The chemical problem at this site on a cytochrome c5 family protein is a mixed surface: exposed methionines, valines and prolines lie among polar side chains, charges and open backbone groups. A binder has to cover the greasy parts while giving any polar group it buries a partner.

Target sequence: MKKTIIALAAAGMVVFGMNAQARSGEDIYKTVCKNCHDAPMAAGVMAPEIGNKEQWAPRIAKGKDALYDVALHGSKVNPAMVARGTCADCSDDELKAAVDYMIDKSK

The starting design is an 88-residue, three-helix minibinder: MTPVEKLEKEREKADDPKAEELRKEEKKIREKALKFVKKQYKDTEKNKSKSAEDEQLLRNDKINIAFLEWRIEEVEKKIKEVKKKLNQ

All structures and binding outcomes here are model predictions, and experiments might show something different.

## Design 1: positions 67 and 68

Q: In the binder's third helix, Phe67 rests on target Val45, Pro79 and Ala80, and Leu68 on Gly44 and Val45. What does F67Y+L68N do?

A: It ranks worse than the start, with no reliable placement on the target. Both mutations add polarity against a nonpolar patch, a plausible cost, but their effects cannot be separated.

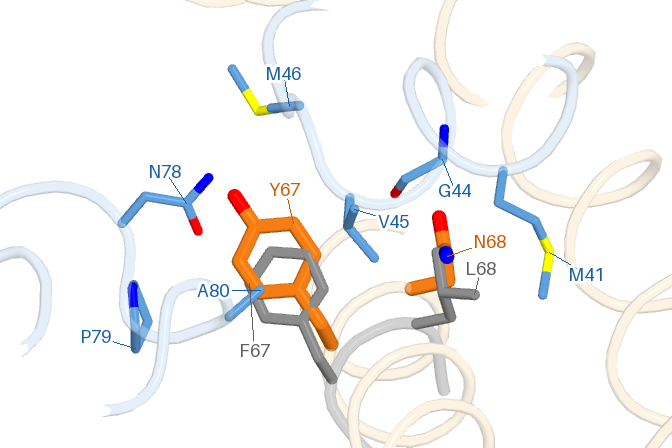
F67Y+L68N near target Gly44, Val45, Pro79 and Ala80, with old side chains gray, new ones orange and target residues blue. Only one of the repeated predictions is pictured each time, with dashes for its possible hydrogen bonds; the text counts only contacts that most of the models share.

## Design 2: position 67

Q: What if F67M alone replaces the ring lying on target Val45, Pro79 and Ala80?

A: The design comes out behind in the prediction, its position uncertain. Methionine is hydrophobic too, so the ring's broad, rigid shape probably matters.

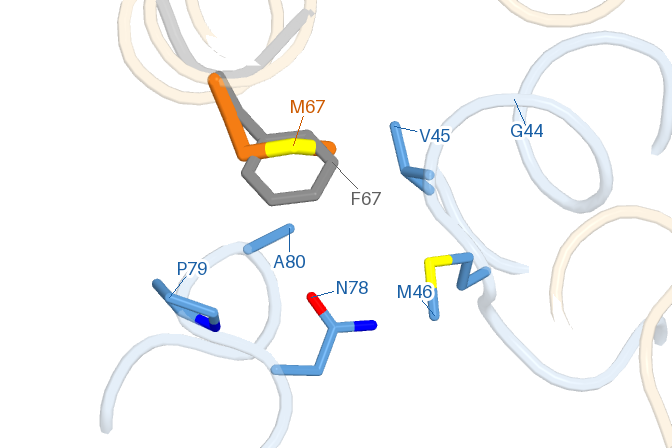
F67M near target Val45, Pro79 and Ala80.

## Design 3: position 71

Q: Arg71, in the third helix, only grazes target Met46. How does R71A fare?

A: It ranks worse and finds no dependable binding geometry. So light a contact does not readily explain the loss.

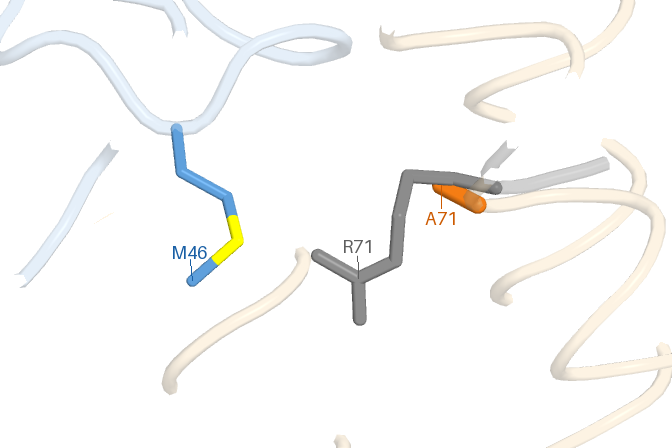
R71A near target Met46.

## Design 4: positions 52 and 56

Q: In the third helix, Ala52 has no lasting target contact, while Gln56 touches target Val32 and Cys87 and hydrogen-bonds to Thr86 and the Gly85 backbone. What follows from A52K+Q56N?

A: The pair ranks better and is carried forward. Asn56 hydrogen-bonds to Thr86 and the Cys87 backbone, while Lys52 finds no steady partner. Binder Asn60 trades its bond to target Thr86 for one to Asn35. Neither mutation can be credited alone.

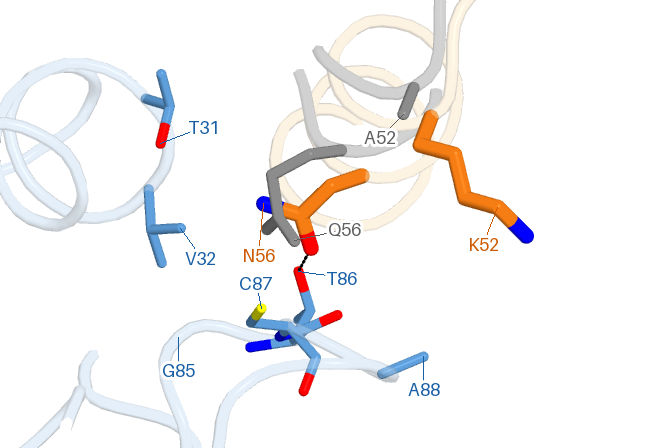
A52K+Q56N near target Val32, Gly85, Thr86 and Cys87.

## Design 5: positions 2 and 36

Q: Thr2, just before the binder's first helix, touches target Met46, and Phe36, in the second, covers Pro40 and Met41. How does T2F+F36Q compare?

A: It falls far behind the best design so far, without a trustworthy pose. Added bulk at position 2, lost hydrophobic cover at 36, or both could be responsible.

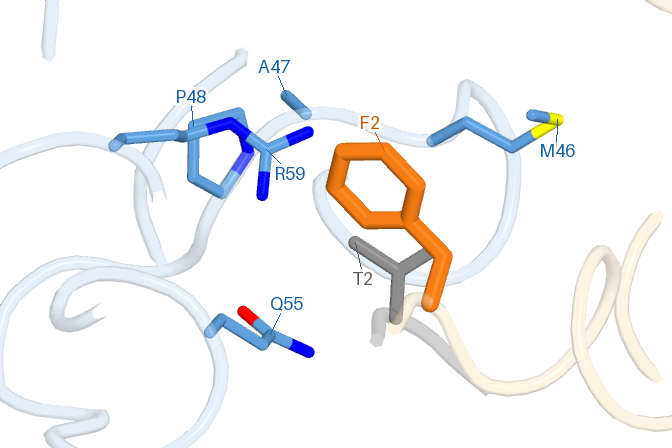
T2F near target Met46, Pro48 and Gln55.

## Design 6: positions 4 and 68

Q: Val4, in the first helix, leans on target Met46, and Leu68 on Gly44 and Val45. What comes of V4A+L68E?

A: The design ranks far worse and cannot be placed with confidence. A charge against nonpolar surface may be costly, though the shorter side chain at position 4 could contribute.

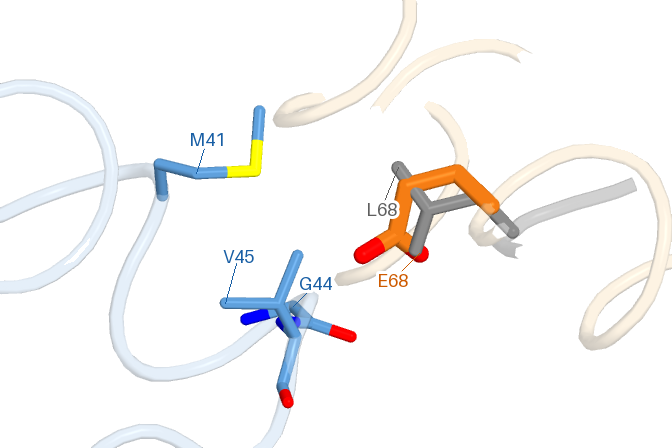
L68E near target Met41, Gly44 and Val45.

## Design 7: position 61

Q: Asp61, in the third helix, hydrogen-bonds to target Asn35. What is the effect of D61S?

A: It comes out ahead in the prediction and is kept. Ser61 makes no steady target contact, and binder Asn60 also loses its bond to Asn35. The contacts do not explain the gain; perhaps partly burying a carboxylate costs more than its bond repays.

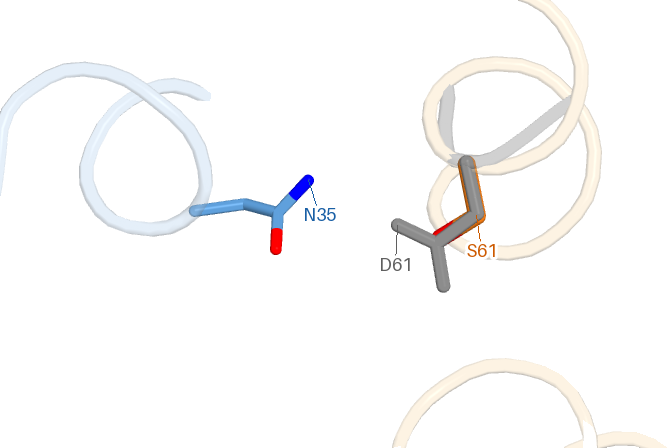
D61S near target Asn35.

## Design 8: position 2

Q: Thr2 touches target Met46. What happens when T2V swaps its hydroxyl for a methyl group?

A: The ranking is far worse. Val2 loses steady contact with the target, and the salt bridge from binder Lys6 to target Glu54 disappears. Threonine often caps the start of a helix through its hydroxyl, which may be its job here.

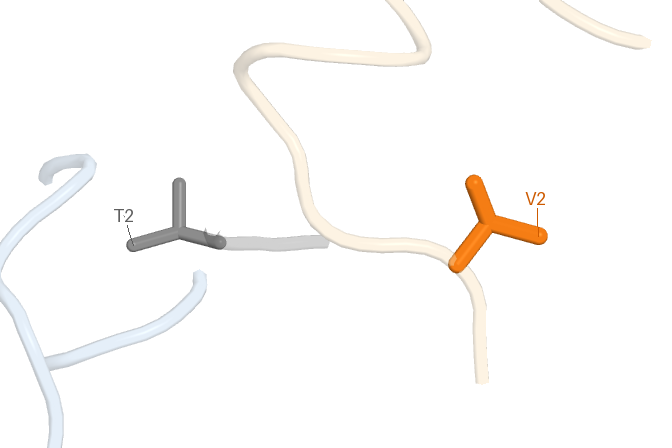
T2V, with the old binder laid onto the new pose and no target residue near enough to draw.

## Design 9: position 68

Q: Leu68 now lies against target Met41, Gly44 and Val45. Where does L68Q leave the design?

A: Far behind in the prediction, with no convincing pose. This mutation stands alone and, in line with the asparagine and glutamate designs, suggests that the patch needs a nonpolar partner.

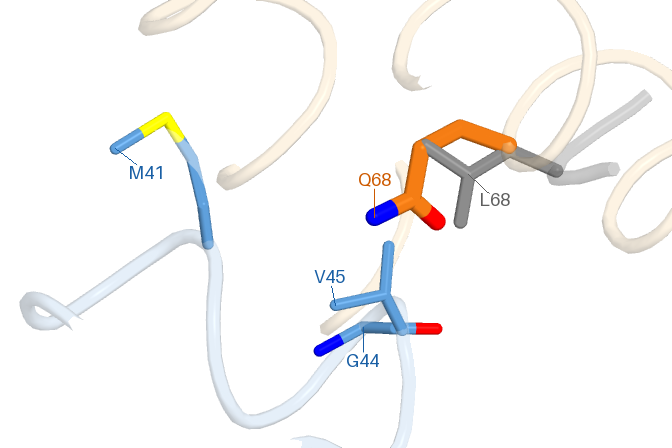
L68Q near target Met41, Gly44 and Val45.

## Design 10: position 36

Q: Phe36 covers target Pro40 and Met41. What does F36S change?

A: The design ranks worse. Ser36 still touches Pro40 but no longer reaches Met41, probably leaving hydrophobic surface uncovered.

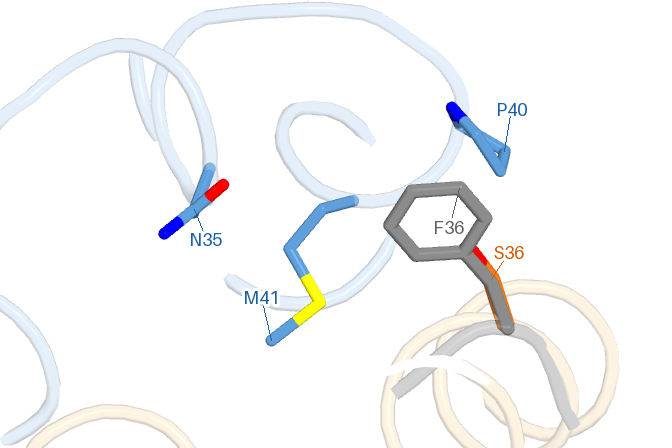
F36S near target Pro40 and Met41.

## Design 11: position 30

Q: From the second helix, Arg30 hydrogen-bonds to the backbone of target Gly44. How does R30K do?

A: It comes out far behind in the prediction. Lys30 only brushes Gly44, and the hydrogen bond is gone. Positive charge alone is apparently not enough.

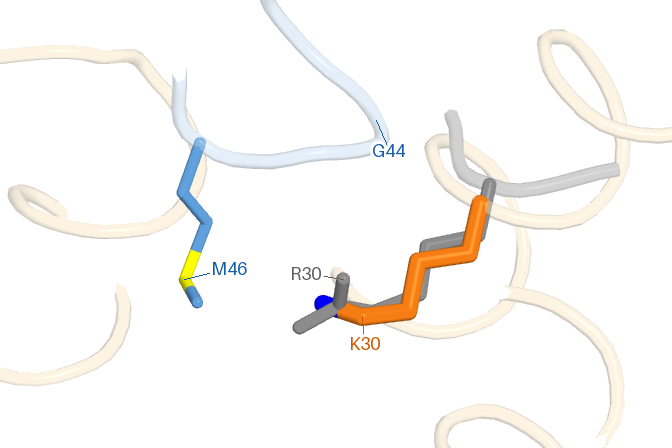
R30K near target Gly44 and Met46.

## Design 12: position 30

Q: And what if R30H replaces the arginine bonded to the target's Gly44 backbone?

A: This ranks better and becomes the best design so far. His30 keeps the bond and also packs against target Met46, as does binder Arg71. Like arginine and unlike lysine, histidine offers a flat hydrogen-bond donor, and its compact ring may fit more snugly.

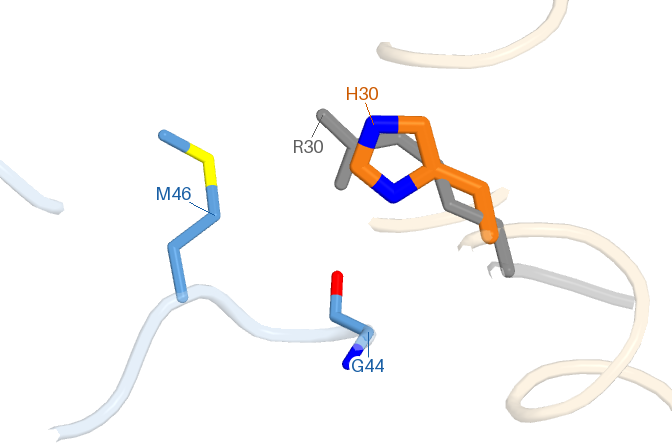
R30H near target Gly44 and Met46.

## Design 13: position 2

Q: With His30 in place, Thr2 still touches target Met46. What does T2I bring?

A: A far worse ranking. Ile2 touches both Met46 and Gln55, although binder Pro3 and Arg71 lose their target contacts. Like valine and phenylalanine, isoleucine lacks a hydroxyl, which fits the proposed capping role.

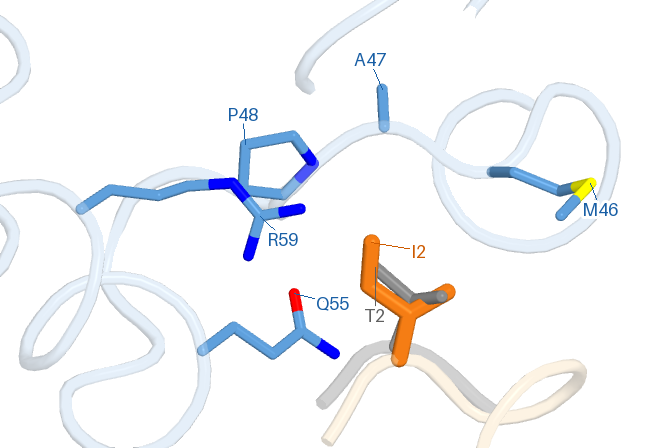
T2I near target Met46 and Gln55.

## Design 14: position 63

Q: Ile63, in the third helix, sits against target Val82. Does I63L make a difference?

A: The prediction is about level, and Ile63 stays. Leu63 also meets Val82, so either branching pattern seems to serve, even though binder Asn60 loses its bonds to target Gly85 and Thr86.

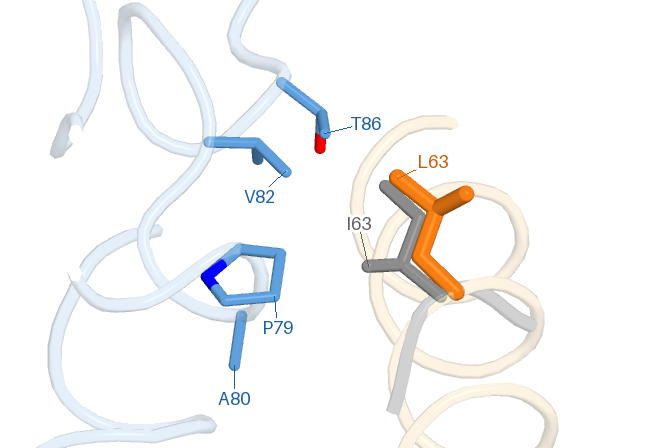
I63L near target Ala80, Val82 and Thr86.

## Design 15: position 36

Q: How does F36L fare in place of the ring over target Pro40 and Met41?

A: It ranks about the same, and Phe36 is retained. Unlike serine, leucine reaches both residues, suggesting that hydrophobic bulk matters here more than aromaticity.

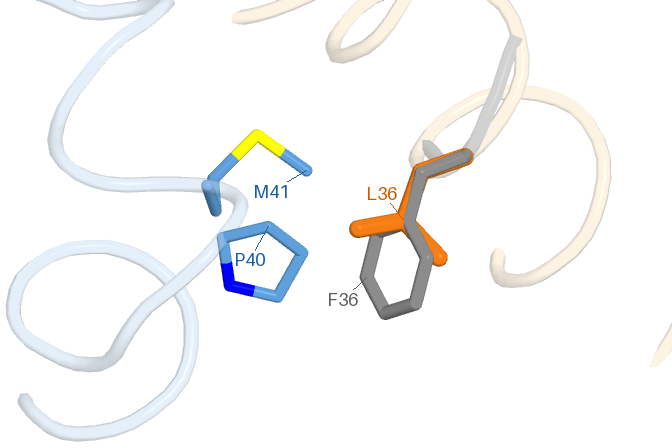
F36L near target Pro40 and Met41.

## Design 16: positions 56 and 62

Q: Asn56 hydrogen-bonds to target Thr86 and the backbones of Gly85 and Cys87, while Lys62, in the same helix, has no lasting target contact. What does N56Q+K62R do?

A: It comes out ahead in the prediction and is adopted. The restored Gln56 bonds to Gly85 and Thr86 and reaches Val32, binder Asn60 regains its bond to target Asn35, and Arg62 has no steady partner. Glutamine's extra length may help, but neither mutation is tested alone.

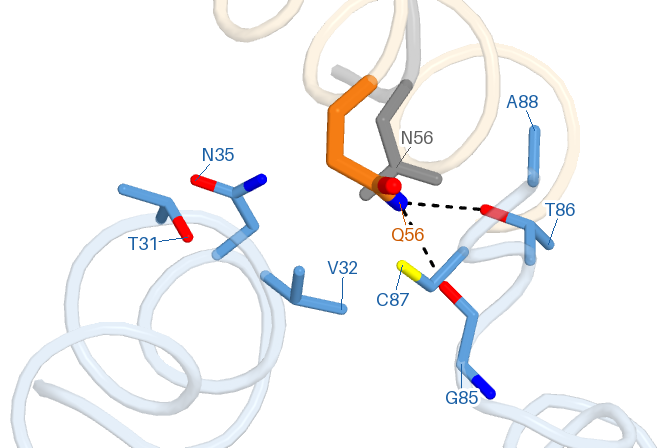
N56Q near target Val32, Gly85, Thr86 and Cys87.

## What this target wants

Design 16 is the best overall: MTPVEKLEKEREKADDPKAEELRKEEKKIHEKALKFVKKQYKDTEKNKSKSKEDEQLLRNSRINIAFLEWRIEEVEKKIKEVKKKLNQ

It carries R30H+A52K+D61S+K62R and ranks far better than the start, with a confidently predicted interface.

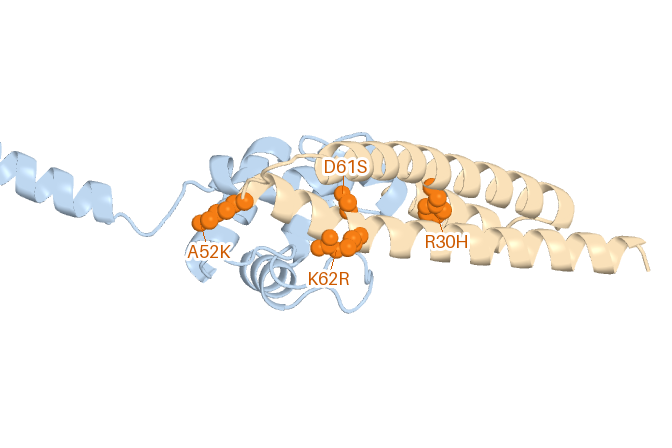
The final complex, with the target pale blue, the binder pale orange and side chains that differ from the start as orange spheres.

The predictions favor hydrophobic cover over the target's nonpolar patches: binder Phe67 on Val45, Pro79 and Ala80, Leu68 on Gly44 and Val45, phenylalanine or leucine at 36 on Pro40 and Met41, and isoleucine or leucine at 63 on Val82.

Among polar residues, they favor histidine at 30 bonding to the target's Gly44 backbone, threonine at 2, arginine at 71, and serine over aspartate at 61. Amides at 56 and 60 meet the target's loop around Thr86. In the final model, binder Glu5, Lys6 and Lys52 form salt bridges with target Arg59, Glu54 and Asp89, though their individual worth is untested.

The predictions argue against polar side chains at 68, methionine at 67, serine at 36, lysine at 30, alanine at 71 and hydrophobic replacements for Thr2.